# Substitutions in a minibinder against a YigZ family protein

The surface covered by the binder spans a strand of the target, a glycine-containing loop and neighbouring helices, with nonpolar patches flanked by arginines. The target is a YigZ family protein from a Christensenellaceae bacterium. Every structure and outcome here was computed, and none was measured.

Target sequence: MQSNNAVKPYITILNSSAEEYIIQKSRFIGYAMPCNTEEEALSFIESKRKEHAQATHNCYAYVIGANAGIMRYSDDGEPQGTAGLPMMGVLQAKNLVNLCVVVTRYFGGILLGAGGLVRAYSRGCTLAVDSAKIITMQLCRRMVFDVPYPNWDRLKYFFNQDDRIILENEEYAAQVTAGILVKEEDAEAVLEAVQSLINDTPDYILSDSFVHYWSST

Starting binder, 91 residues: HELTEEEEEDDEILYAANQWILRQLRRAIRVARTGESDGGSTARLSIDEDGNYVIRLTNPEGNENPITISPETLAARAEPSAEYEQRKAQQ

The two are predicted to dock like this:
Amino acid sequence: MQSNNAVKPYITILNSSAEEYIIQKSRFIGYAMPCNTEEEALSFIESKRKEHAQATHNCYAYVIGANAGIMRYSDDGEPQGTAGLPMMGVLQAKNLVNLCVVVTRYFGGILLGAGGLVRAYSRGCTLAVDSAKIITMQLCRRMVFDVPYPNWDRLKYFFNQDDRIILENEEYAAQVTAGILVKEEDAEAVLEAVQSLINDTPDYILSDSFVHYWSST
Amino acid sequence: HELTEEEEEDDEILYAANQWILRQLRRAIRVARTGESDGGSTARLSIDEDGNYVIRLTNPEGNENPITISPETLAARAEPSAEYEQRKAQQ
């Protein structure tokens, strides 16, 4: 009996990032980092607080885990609900999980007011996560095909036009070795389409299921 | 002034973020009024010693995620949301 441990798709960021936003002489520096544990998020926050010990505020928001997530934020001395909470709102609006965002503020001498703070921290957070490249993580499989040259042009065209397929590599030798990435739910249908297209059963290796990002462009 | 595409995107995200916060507040009020949890998740509203609203979100696995917001900050969110809605209605 197969285990039903299917991982549900979730949206996160691919990279760490740093983005600066200046308004009314205040400088906001947004940092985003992918993380899978609260310990990783807290370590990142501490590193930014040490790096920016002289900053007026080091506010944060993080979400760990899909569905049953842990959501934590801090306004770090800003008025309650004007900094970390707007940042959490951005993460929730974008359905982001498994990341931490820190927005560091150097006060510029001009008060922004509660509405201005909400907007500035929302903007700092948004810049950071967008720069970190938002991606969908989901259950995938890889297929590696060993294809005779007479079949390759048709197969390559199919791999490049079909939205279910990412052609990851191709190597030319006695035959073409091609690797593709597909979503778990599409693997059987894609294999069947390949068999139909070349009117034969291809030489292939199919990986076990694994979690991998799928570009949401 | 017309908004740039970038400014329009920012307004949409700010509005959506604010709506998420208001949904949690409405959940907490509904639970307080009816006494019933929402499908294994719950939200509780309280007022802390500084007068802030505290919404405690509990997921089905029992993790509690508190949200704290001052009445002033909550009220400050209302005007931008109404302006966004009015602008979209005029387009």

The binder's first helix lay across target L85 to K94 and reached R119 and R123. Its third strand ran alongside target G69 to Y73, and its second helix met the target loop at Q80 to T82. Each mutant was made from the best design so far and compared with it.

## A17S

Binder A17, in the first helix, rested against target G89 and V90. Serine was predicted to be neutral and was not kept. It retained G89 but lost V90, suggesting that a small polar side chain could be accommodated.

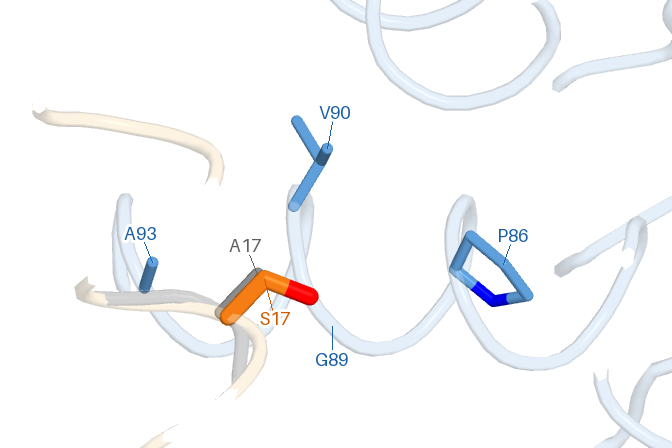
A17S near target G89 and V90, with the old side chain gray, the new one orange and target residues blue. In every panel, a dashed line is a polar contact in that particular model; the text counts only contacts that most of the models share.

## A17L

The same alanine, over target G89 and V90, became leucine. This was predicted to be deleterious. L17 touched target P86 and G89, and although new contacts formed elsewhere, binder I21 lost target L85. The extra bulk may have shifted the helix.

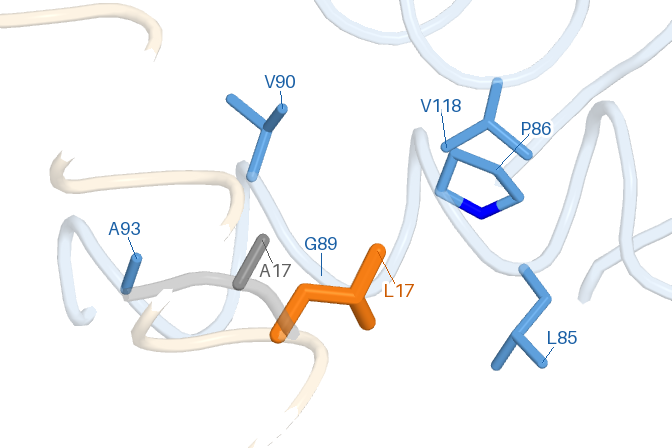
A17L with target L85, P86, G89 and V90.

## L57P, E61I and E64Y

Binder L57, in the second strand, grazed target M71, loop residue E61 had no steady partner, and the backbone of E64 hydrogen-bonded to target R72. The combination was predicted to be strongly deleterious and left the binder's placement uncertain. Proline lacks the amide hydrogen used in strand pairing, making L57P a plausible but unproven cause.

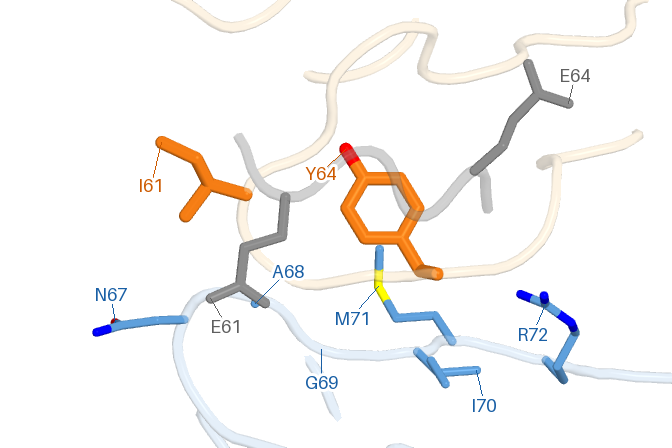
E64Y and E61I, overlaid on the earlier pose, with target N67 to R72.

## W20Y

Binder W20, in the first helix, spread across target M71, M88, G89 and Q92. Tyrosine was predicted to be highly deleterious, with no reliable binding geometry. Its single ring probably could not cover the patch spanned by tryptophan's fused rings.

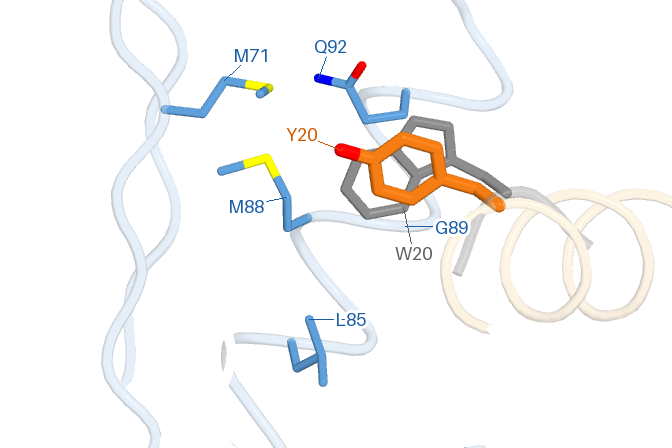
W20Y with target M71, M88, G89 and Q92.

## A17H

Histidine replaced binder A17 opposite target G89 and V90. The substitution was predicted to be deleterious, and the complex could not be modelled with confidence. Together with serine and leucine, this suggested a size limit where the helix approaches the target's glycine.

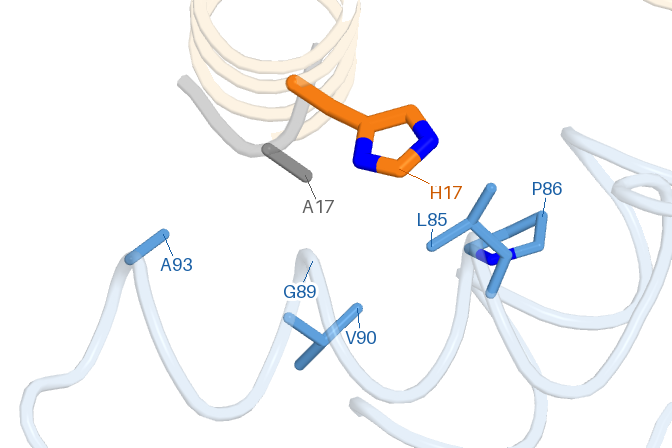
A17H with target P86, G89 and V90.

## N65L

Binder N65, in the third strand, touched target I70 and M71 and hydrogen-bonded to R72 and the backbone of G69 and M71. Leucine was predicted to be beneficial, and this mutant became the best design so far.

L65 lay against target M71 and Y73. Binder T68 gained a backbone hydrogen bond with target G81, and binder A76 reached target A114, while binder W20 lost target M71. Covering the methionine and aromatic ring apparently outweighed the lost hydrogen bonds, which must compete with water.

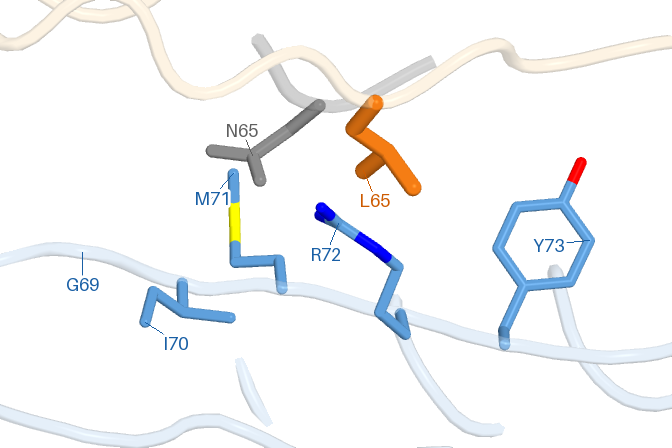
N65L with target G69 to Y73.

## T73Y

Binder T73, in the second helix, sat against target G81 and T82. Tyrosine there was predicted to be deleterious. It kept target T82 and reached P79 and A114 but left G81, so the ring may have been too large to nestle against the loop.

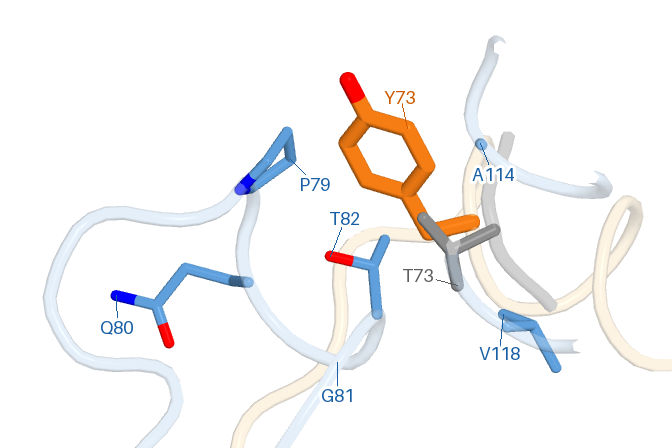
T73Y with target P79, G81, T82 and A114.

## A17P, N63S and E64G

Binder A17 contacted target G89. In the third strand, N63 brushed target A68 and I70, and the E64 backbone bonded to target R72. These substitutions were predicted to be severely deleterious together, and no dependable pose emerged. Proline could have distorted the helix, or glycine loosened the strand.

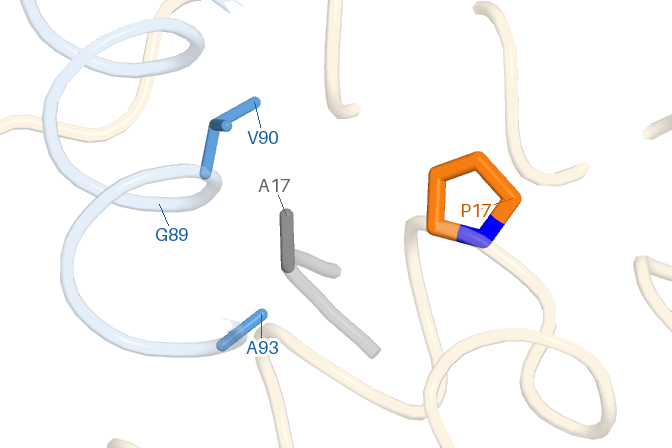
A17P, overlaid on the earlier pose, with target G89, V90 and A93.

## E6H and L65M

Binder E6, in the first helix, formed a salt bridge with target R123, while binder L65 covered target M71 and Y73. The pair was predicted to be deleterious. H6 only skimmed R123, and M65 kept M71 but lost Y73. Either loss could have contributed.

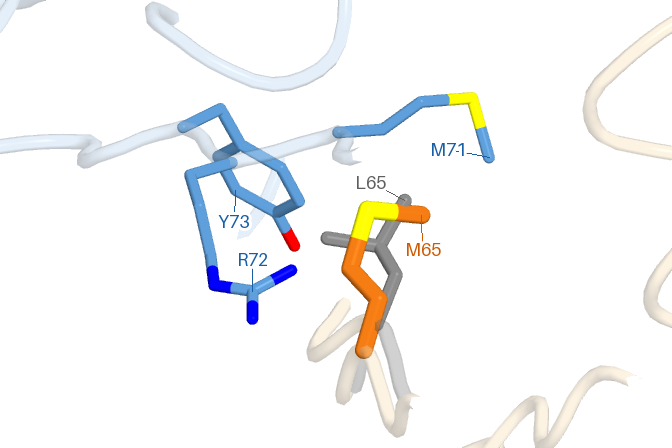
L65M with target M71, R72 and Y73.

## I13V, L65K and E72D

Binder I13, in the first helix, leaned on target V90 and K94, and L65 on target M71 and Y73. Binder E72, in the second helix, just reached target A114. A strongly deleterious effect was predicted, with no trustworthy placement. A shorter side chain at 13 or a charge on the nonpolar patch at 65 might have been responsible.

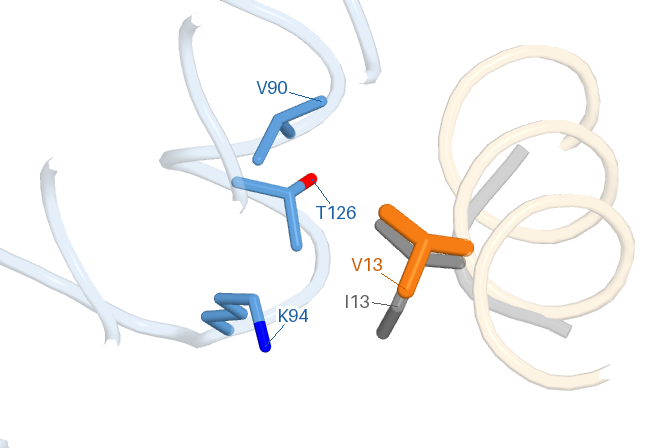
I13V with target V90, K94 and T126.

## N63D and E83K

Binder N63 lightly touched target A68 and I70, and E83, in the second helix, grazed target R119. The mutant was predicted to be neutral and was set aside. D63 formed a salt bridge with target R72, while K83 had no steady partner. The new charge pair may have added little, or been offset by E83K.

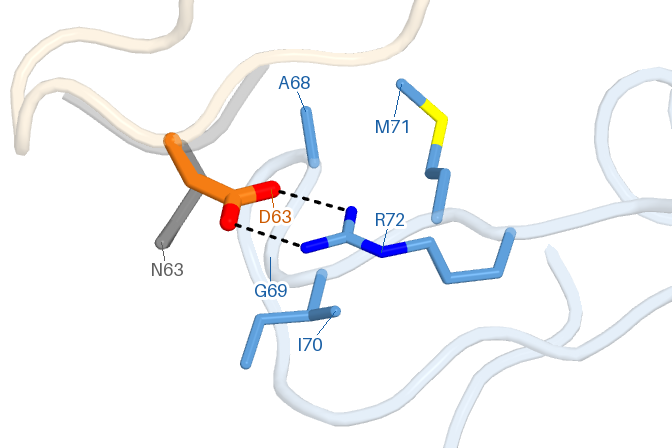
N63D with target A68, I70 and R72.

## I21G, L65Q and R77E

Binder I21, in the first helix, contacted target L85, and L65 met target M71 and Y73. Binder R77, in the second helix, brushed target G81, P86 and V118. This set was predicted to be highly deleterious and gave no convincing complex. Two nonpolar contacts were changed at once, and glycine may also have weakened the helix.

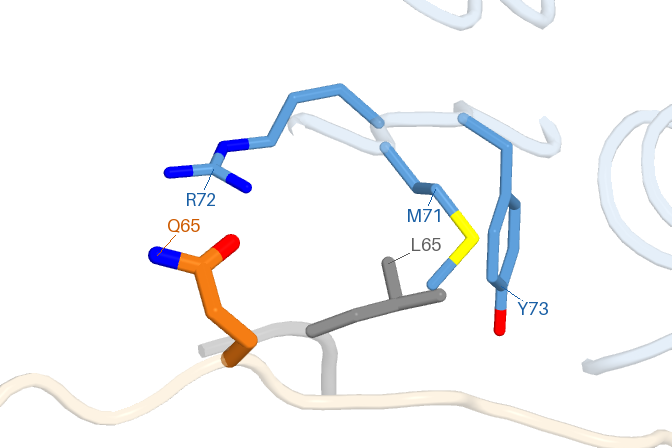
L65Q, overlaid on the earlier pose, with target M71, R72 and Y73.

## E61W and T73V

Binder loop residue E61 made glancing contact with target N67 and A68, and binder T73 lay on target G81 and T82. Together the substitutions were predicted to be beneficial, and both entered the best design so far, alongside N65L.

W61 settled against target N67, and V73 kept both of threonine's partners, although binder A76 lost target A114. Tryptophan offers a broad face, while valine preserves threonine's shape without its hydroxyl. Either could explain the gain.

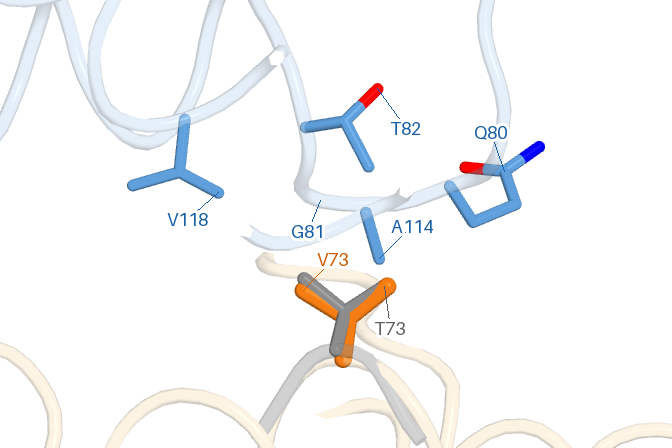
T73V with target Q80, G81 and T82.

## A16E

Binder A16, in the first helix, only just met target A93. Glutamate was predicted to be neutral and was not adopted. Its contact stayed marginal, as expected at an interface edge. A backbone hydrogen bond between binder S70 and target Q80 returned without evident benefit.

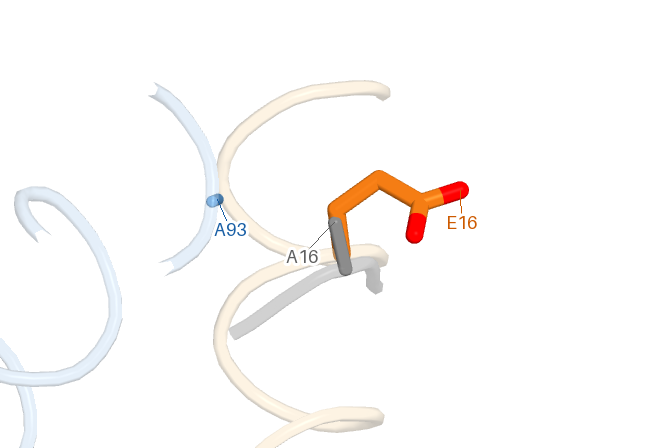
A16E with target A93.

## I13K

Binder I13 now rested on target V90. Lysine was predicted to be severely deleterious, leaving the pose unresolved. It probably placed a charge against the nonpolar valine, with possible repulsion from nearby target K94.

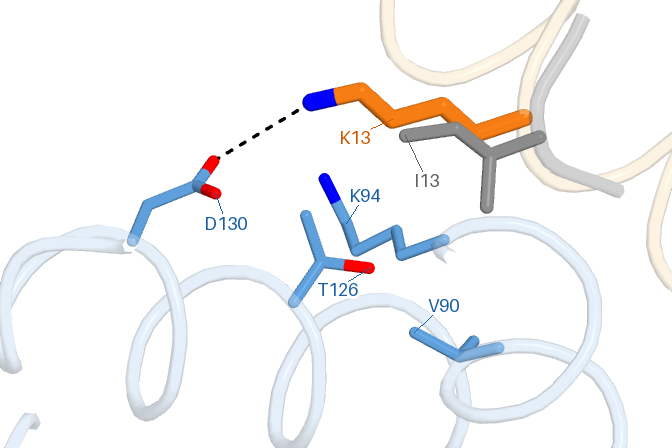
I13K with target V90, K94, T126 and D130.

## E6M

Binder E6 still formed its salt bridge with target R123. Methionine was predicted to be neutral and was not retained. It hardly contacted the arginine, so this bridge appeared dispensable. In hindsight, that made L65M the likelier liability in its earlier pairing with E6H, although histidine was never tested alone.

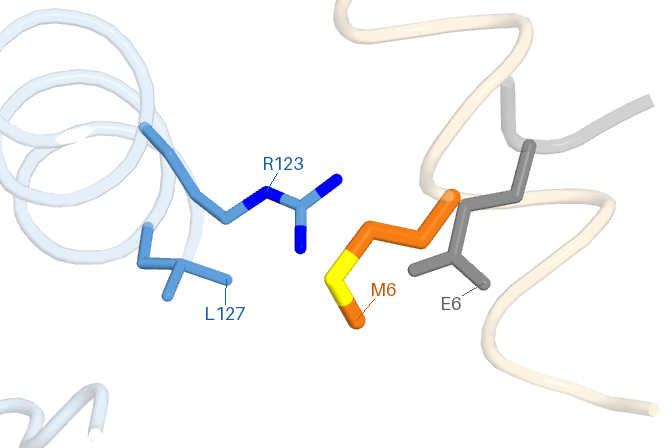
E6M with target R123 and L127.

## L14I, A17G and L65A

In the first helix, binder L14 touched target R119 and A17 touched target G89, while binder L65 covered target M71 and Y73. The three were predicted to be strongly deleterious in combination.

I14 added target V118, G17 only skimmed target G89 and A93, and A65 lost target Y73. Binder E6 and W20 gained contacts too, so new contacts were no guarantee of improvement. Trimming positions 17 and 65 may have left gaps.

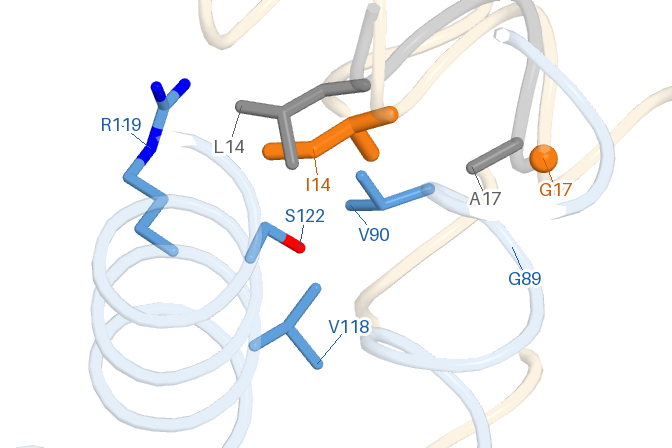
L14I and A17G with target G89, V90, V118 and R119.

## P66I, T68I and R77M

In the third strand, binder P66 grazed target Y73, while T68 bonded to Y73 through its backbone and touched target Q80. Binder R77 brushed target V118. The mutant was predicted to be beneficial, and all three substitutions were carried forward.

I66 remained peripheral, I68 kept threonine's contacts and added a backbone hydrogen bond with target G81, and M77 lay firmly against target V118. Contacts also returned between binder A17, S70 and A76 and target V90, Q80 and A114, respectively. Isoleucine favors strands and methionine suits a nonpolar partner, but their contributions were not separated.

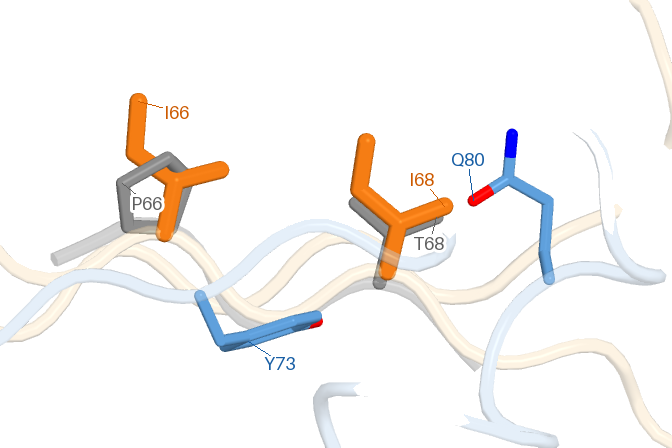
T68I and P66I with target Y73 and Q80.

## The final design

The best design overall carried E61W, N65L, P66I, T68I, V in place of T73 (T73V) and R77M. It was predicted to be far better than the start, with a confidently modelled interface.

Final sequence: HELTEEEEEDDEILYAANQWILRQLRRAIRVARTGESDGGSTARLSIDEDGNYVIRLTNPWGNELIIIISPEVLAAMAEPSAEYEQRKAQQ

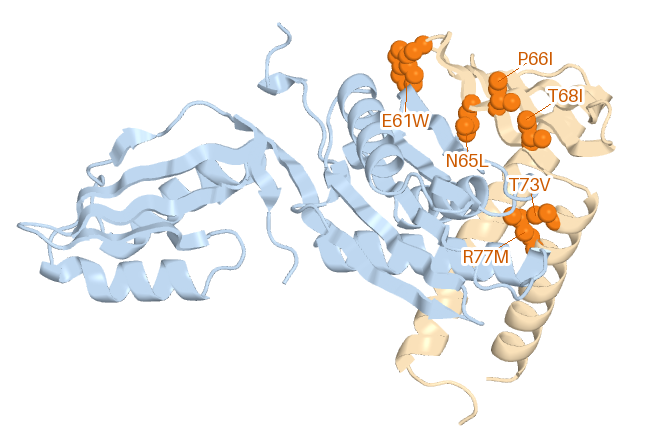
The final complex, with the target pale blue, the binder pale orange and side chains that differ from the start as orange spheres.

## What this target wants from a binder

Along the binder's first helix, the predictions favored a nonpolar side chain at 13 against target V90, a small one at 17 over target G89, and tryptophan at 20 against target M88 and Q92. Binder I21 on target L85, L14 on target R119 and the D10 salt bridge to target R123 persisted, though none was tested alone.

In the third strand, they favored leucine at 65 across target M71 and Y73, the only gain isolated to one substitution. Binder I67 and I69 covered target L85, while backbone hydrogen bonds from binder 68 and 70 held target Y73, Q80 and G81. Tryptophan at 61, isoleucines at 66 and 68, compact valine at 73 and methionine at 77 were favored only as members of groups.

The predictions argued against bulk at binder 17, tyrosine at 20 or 73, and lysine at 13. Proline or glycine introduced into helices and strands, and replacements for L65, also fared poorly, though always in combination. Close nonpolar fit appeared to matter more than salt bridges at the edges.